# Reading the Interface: A Binder for a Sugar Transporter Subunit

The target is the PTS glucose/sucrose transporter subunit IIB from Faecalibacillus faecis.

Target sequence: MLILRYDLMTPGREKIQPKEEKTKAFTYDDMSIELLDALGGKTNVLCVDHCITRLRVEVKNISIIDKQALSNMNFSHIVETSGHEIQIIIGTEVQFIAEILNEILM

Starting binder: SELMREIRESIELYPRMARFMQRTMRRYMKFLNDLIRAGLLSKKEQREMRAEYRRMQQRHARVLARMMRRIMRLMAQA

Every structure and every effect on binding below comes from a prediction model's judgement of the interface, not from a laboratory measurement.

## Helix 1 and the loop behind it

Candidate 1. Is R23M, together with L41M, likely to make the binder stickier toward the target?

Result: No, it is predicted to be far less sticky, so the starting design remains the best design so far. Arg23, on helix 1, forms a salt bridge with the target's Glu103, while Leu41, in the loop, has no steady contact. With both swaps the model finds no placement it trusts. Methionine has no charge to offer Glu103, which probably hurts, though the pair was not separated.

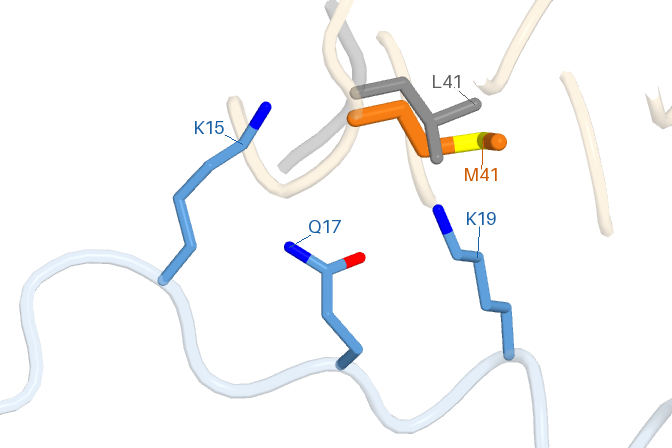
L41M laid onto the earlier design's pose, near target residues Lys15, Gln17 and Lys19; the old side chain is gray, the new one orange and the target blue. These views use one predicted model apiece and draw its polar contacts as dashes; the text counts only contacts that most of the models share.

Candidate 2. I'm tempted to drop E9D plus S10F from the panel. Would that mean missing a better binder?

Result: No, drop it; predicted binding declines sharply. Both residues sit near the start of helix 1, where Glu9 lightly touches the target's Lys42 and Thr43, and Ser10 touches Thr43. The variant has no dependable pose. Aspartate keeps the negative charge on a shorter side chain and phenylalanine adds bulk; either could be to blame.

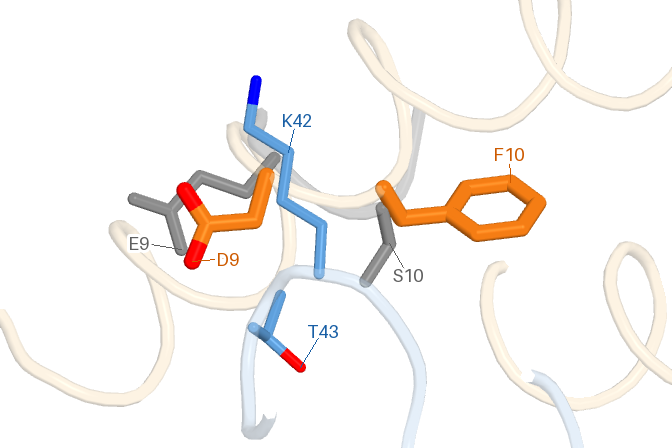
E9D and S10F laid onto the earlier design's pose, near target residues Lys42 and Thr43.

Candidate 3. Hypothetically, would E9L with R27M make this binder worse at binding the target or better?

Result: Much worse, by prediction. Glu9 again has only a light touch on Lys42 and Thr43, while Arg27, further along helix 1, lies against the target's Phe26. Neither contact can be traced afterward, because the modelled complex loses its definition. Both swaps remove a charge, a plausible shared weakness.

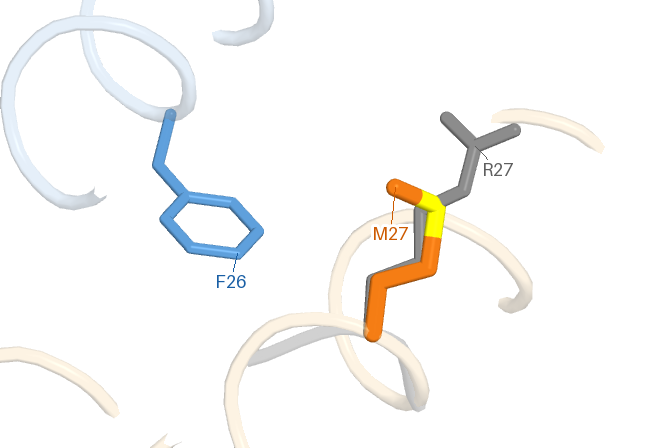
R27M laid onto the earlier design's pose, near target residue Phe26.

## Where both helices meet the target

Candidate 4. Does combining L35F and R66Y cost us anything in binding to the target?

Result: Yes, a large loss is predicted. Leu35, late in helix 1, rests on the target's Lys19. Arg66, on helix 2, forms salt bridges with Glu34 and Asp37. The model cannot place the variant with confidence. Tyrosine cannot replace arginine's positive charge beside two acids, which may matter more than the change at 35, but the pair leaves that open.

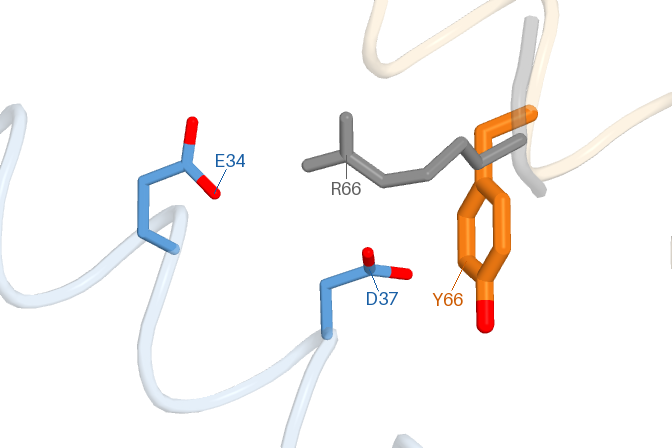
R66Y laid onto the earlier design's pose, near target residues Glu34 and Asp37.

Candidate 5. Give me a call on F20L and F31Y as a pair: keep, cut, or indifferent?

Result: Keep; binding is predicted to improve, and this becomes the best design so far. On helix 1, Phe20 touches the target's Asp29, Ile33, Ile100, Glu103 and Ile104; Leu20 keeps only Ile33 and Ile104. Tyr31 retains Phe31's contacts with Lys19, Lys22 and Phe26 and adds hydrogen bonds to the backbone of Gln17 and Lys19. Those new bonds may outweigh the contacts lost at 20, but the credit belongs to the pair.

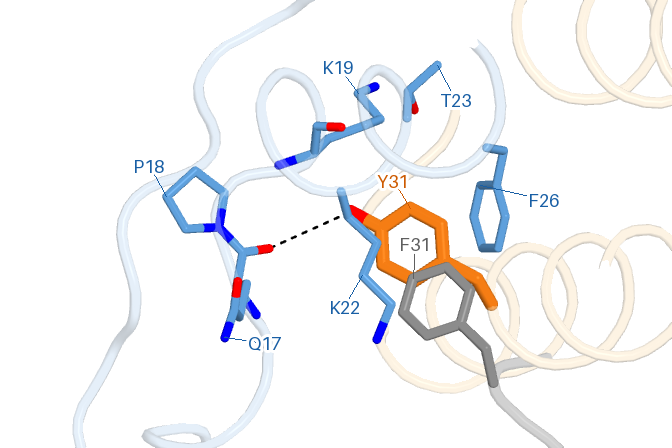
F31Y, near target residues Gln17, Pro18, Lys19, Lys22, Thr23 and Phe26.

Candidate 6. Is M56K, joined by R59Y, likely to make the binder stickier toward the target?

Result: No, likely far less sticky, so candidate 5 stays in front. Both positions are on helix 2. Met56 only grazes the target's Asp30, whereas Arg59 forms salt bridges with Asp30 and Glu34. The variant yields no reliable pose. Lysine brings a positive charge to 56, but tyrosine removes the one at 59, and that loss is a reasonable suspect.

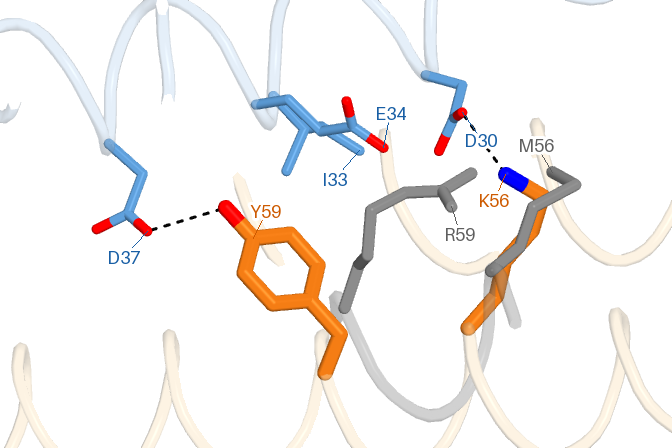
R59Y and M56K, near target residues Asp30, Ile33, Glu34 and Asp37.

Candidate 7. I'm tempted to drop R16A with R55I from the panel. Would that mean missing a better binder?

Result: No, drop it; the model expects much weaker binding. Arg16, on helix 1, hydrogen-bonds to the backbone of the target's Glu103, Ile104 and Met106 and also lies against Met106. Arg55, on helix 2, makes no steady contact. The model loses confidence in the complex. Alanine is too short and nonpolar to form Arg16's hydrogen bonds, a likely part of the problem.

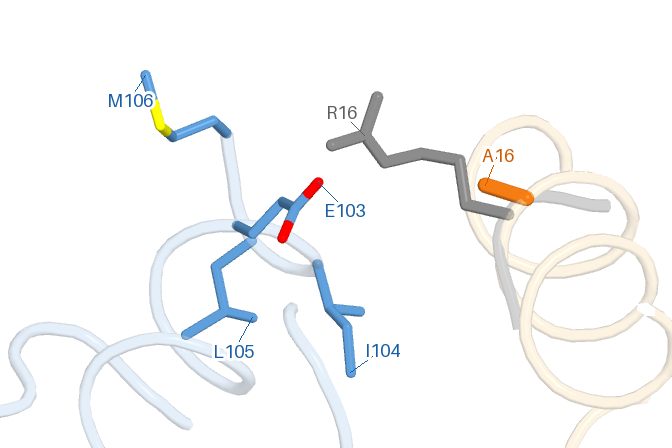
R16A laid onto the earlier design's pose, near target residues Glu103, Ile104, Leu105 and Met106.

Candidate 8. Hypothetically, would Y31S and R66I together make this binder worse at binding the target or better?

Result: Worse, and by a wide predicted margin. Tyr31 has its hydrogen bonds to the backbone of Gln17 and Lys19 and its contacts with Lys19, Lys22 and Phe26. Arg66 now forms a salt bridge with Asp37 alone. No trustworthy pose survives. Serine lacks the aromatic ring and isoleucine lacks the charge, so both swaps give something up.

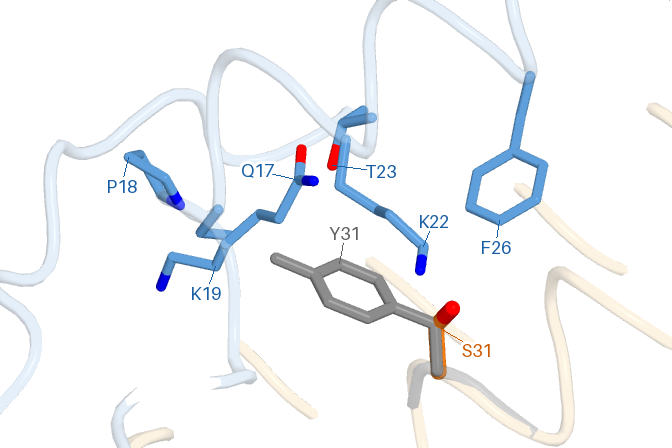
Y31S laid onto the earlier design's pose, near target residues Gln17, Pro18, Lys19, Lys22, Thr23 and Phe26.

## The loop, helix 2 and the polar edge

Candidate 9. Does pairing R26K with L40K cost us anything in binding to the target?

Result: No, it shows a large predicted gain and becomes the best design so far. Residue 26, on helix 1, has no steady target contact before or after. Leu40, in the loop, brushes the target's Ile16, and Lys40 does not. The swapped residues' own contacts therefore don't explain the gain. The whole pose shifts, however: Leu20 now reaches Ile100 and Arg23 bridges to Asp29, while Thr24 trades its hydrogen bond to Asp29 for contact with Phe26.

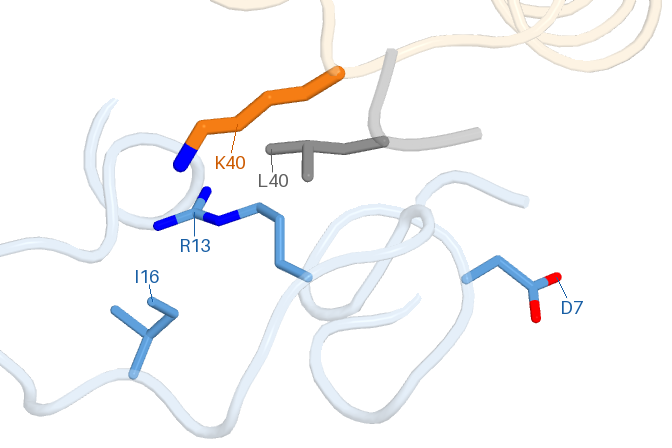
L40K, near target residues Asp7, Arg13 and Ile16.

Candidate 10. Give me a call on R59L alongside R70K: keep, cut, or indifferent?

Result: Cut; predicted binding worsens greatly, and candidate 9 holds its place. On helix 2, Arg59 bridges to the target's Asp30 and Arg70 hydrogen-bonds to Thr43. The variant has no confident placement. Lysine at least preserves the charge at 70; leucine abandons it at 59, facing an acid, which may be the heavier cost.

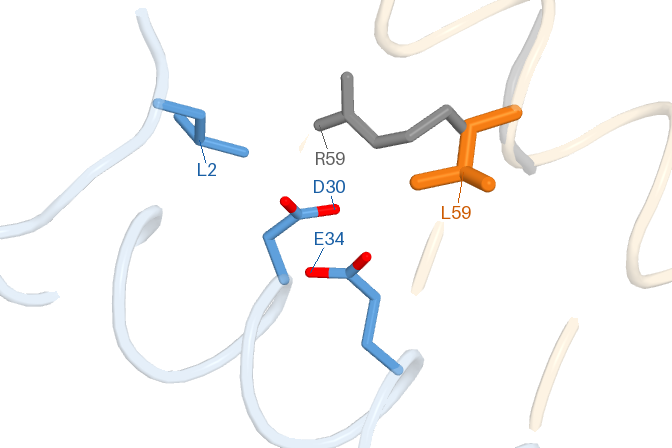
R59L laid onto the earlier design's pose, near target residues Leu2, Asp30 and Glu34.

Candidate 11. Is the trio S10E, T24S and A38E likely to make the binder stickier toward the target?

Result: Yes, likely stickier, and it becomes the best design so far. All three positions are on helix 1. Ser24 keeps contact with the target's Asp29 and gains hydrogen bonds to Asp30 and to the backbone of Phe26. Glu10 stays only loosely near Lys42 and Thr43, and residue 38 touches nothing steadily before or after. On helix 2, Arg70 exchanges its hydrogen bond to Thr43 for a salt bridge with Asp37. The added polar contacts may help, but no single swap is isolated.

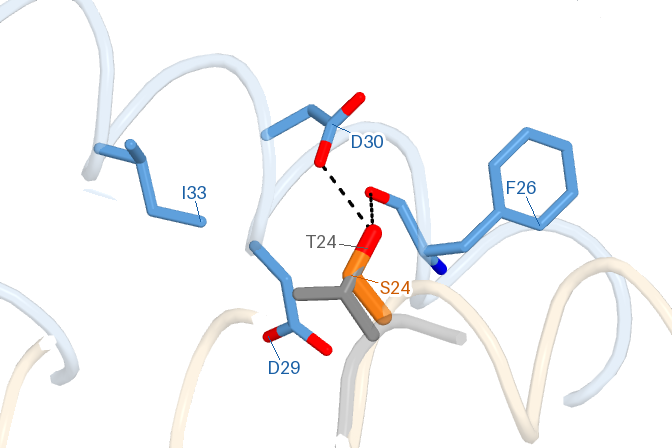
T24S, near target residues Phe26, Asp29, Asp30 and Ile33.

## The nonpolar stretch and its charged border

Candidate 12. I'm tempted to drop S24L plus Y28W from the panel. Would that mean missing a better binder?

Result: No, drop it; a steep decline is predicted. Leu24 touches the target's Phe26, Asp29 and Asp30 but loses both of Ser24's hydrogen bonds. Trp28 still meets Phe26 and adds Ile3. The pose shifts, and Leu20 loses Asp29 and Ile100. A nonpolar side chain beside two aspartates is probably a poor trade, though Trp28 may contribute.

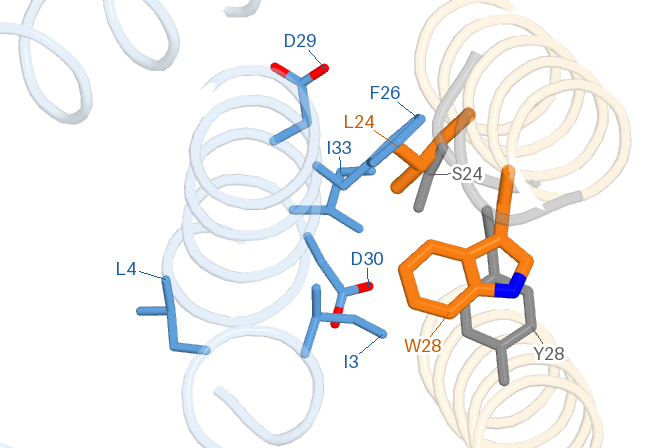
S24L and Y28W, near target residues Ile3, Leu4, Phe26, Asp29, Asp30 and Ile33.

Candidate 13. Hypothetically, would E2A, E9D and R66Y together make this binder worse at binding the target or better?

Result: Much worse, the model predicts. On helix 1, Glu2 bridges to the target's Lys60 and Glu9 lies against Lys42; on helix 2, Arg66 bridges to Asp37. The model can no longer settle the complex. Two of the three swaps erase a charge that faces its opposite, a likely but unseparated cause.

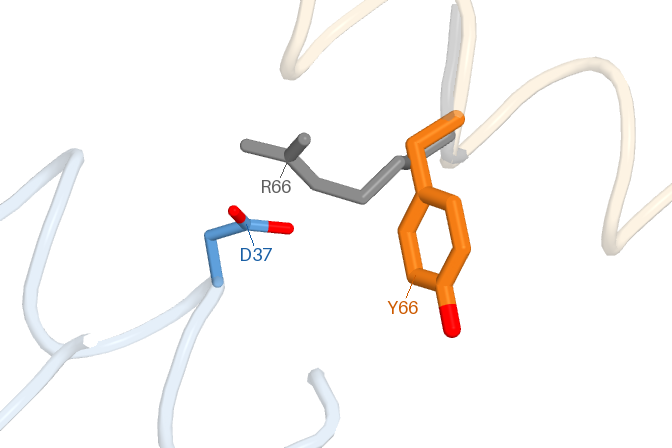
R66Y laid onto the earlier design's pose, near target residue Asp37.

Candidate 14. Does L20R, taken with Y28F, cost us anything in binding to the target?

Result: Yes, much of the predicted binding is lost. Arg20 gains salt bridges with the target's Asp29 and Glu103 and still touches Ile33, Ile100 and Ile104, while Phe28 keeps Tyr28's contact with Phe26. On paper that looks generous. Yet the pose shifts and Arg23 loses its bridge to Asp29. Putting a charge among isoleucines may cost more than the new bridges return.

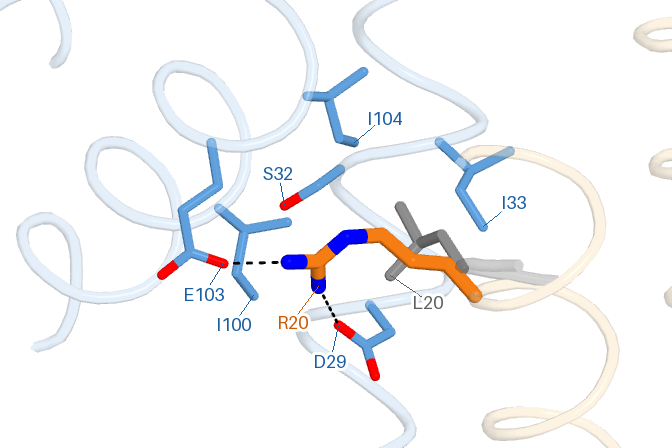
L20R, near target residues Asp29, Ser32, Ile33, Ile100, Glu103 and Ile104.

Candidate 15. Give me a call on L13F and L20F: keep, cut, or indifferent?

Result: Cut; binding is predicted to worsen greatly. Phe13 keeps the target's Leu36 and Lys42 and adds Ile104. Phe20 touches the same four residues as Leu20: Asp29, Ile33, Ile100 and Ile104. These contacts alone don't explain the drop. The pose does shift, so two larger rings may be crowding this stretch.

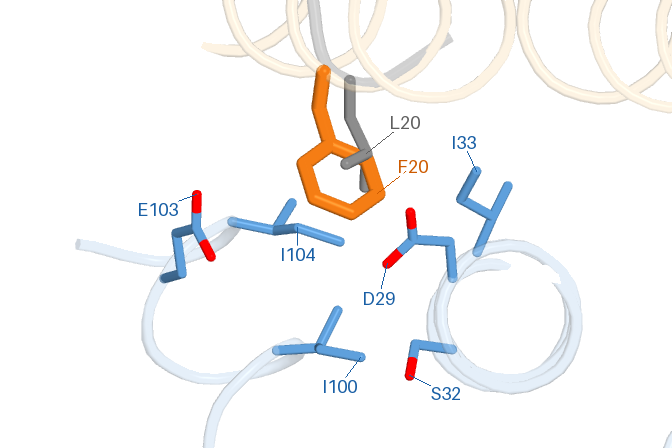
L20F, near target residues Asp29, Ser32, Ile33, Ile100, Glu103 and Ile104.

Candidate 16. Is the set E2D, M17E and E38F likely to make the binder stickier toward the target?

Result: No, likely far less sticky. Met17 lies against the target's Ile33, Glu2 bridges to Lys60, and Glu38 has no steady contact. The variant has no confident pose. Aspartate preserves the charge at 2, so glutamate's charge against a nonpolar isoleucine is a stronger suspect, though not a proven one.

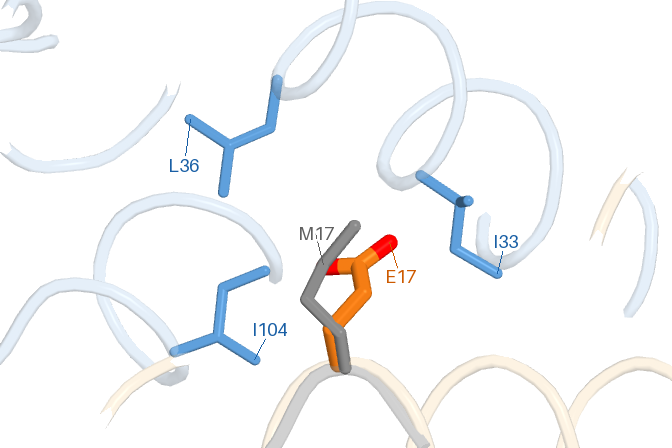
M17E laid onto the earlier design's pose, near target residues Ile33, Leu36 and Ile104.

The best design overall is candidate 11, which carries F20L, F31Y, R26K, L40K, S10E, T24S and A38E and is predicted to bind far better than the start: SELMREIREEIELYPRMARLMQRSMKRYMKYLNDLIREGKLSKKEQREMRAEYRRMQQRHARVLARMMRRIMRLMAQA

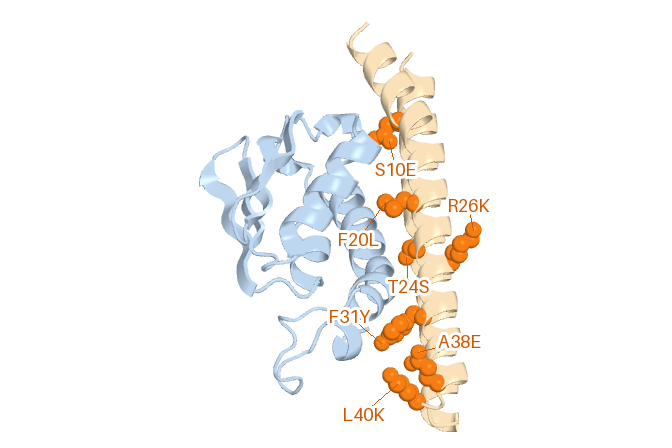
The whole final complex, with the target in pale blue, the binder in pale orange and the side chains that differ from the start as orange spheres.

## What this target wants from a binder

The predictions favor a nonpolar strip on helix 1. Positions 13, 17 and 20 face the target's Ile33, Leu36, Ile100 and Ile104, and the best design fills them with leucine, methionine and leucine. Charge at 17 or 20, or phenylalanine at 13 and 20 together, appears only in losing candidates.

Around that strip, charge should answer charge. Arginines at 23, 59, 66 and 70 meet the target's acids at Asp29, Asp30, Glu34 and Asp37; glutamates at 2, 6 and 9 sit near Lys42, Thr43 and Lys60. Even charge-keeping swaps at 2, 9 and 70 appear only in losing groups, so size may matter too. Arg16 earns its place through hydrogen bonds to the target's backbone.

Near Phe26, tyrosine at 28 and 31 and a small hydroxyl side chain at 24 look favorable. Avoid replacing the facing arginines with uncharged residues, or placing leucine at 24. Swaps at 26, 38 and 40 came with gains that direct contacts don't explain.

Every candidate changed at least two residues, so these are leanings rather than rules; testing the swaps singly would sharpen them.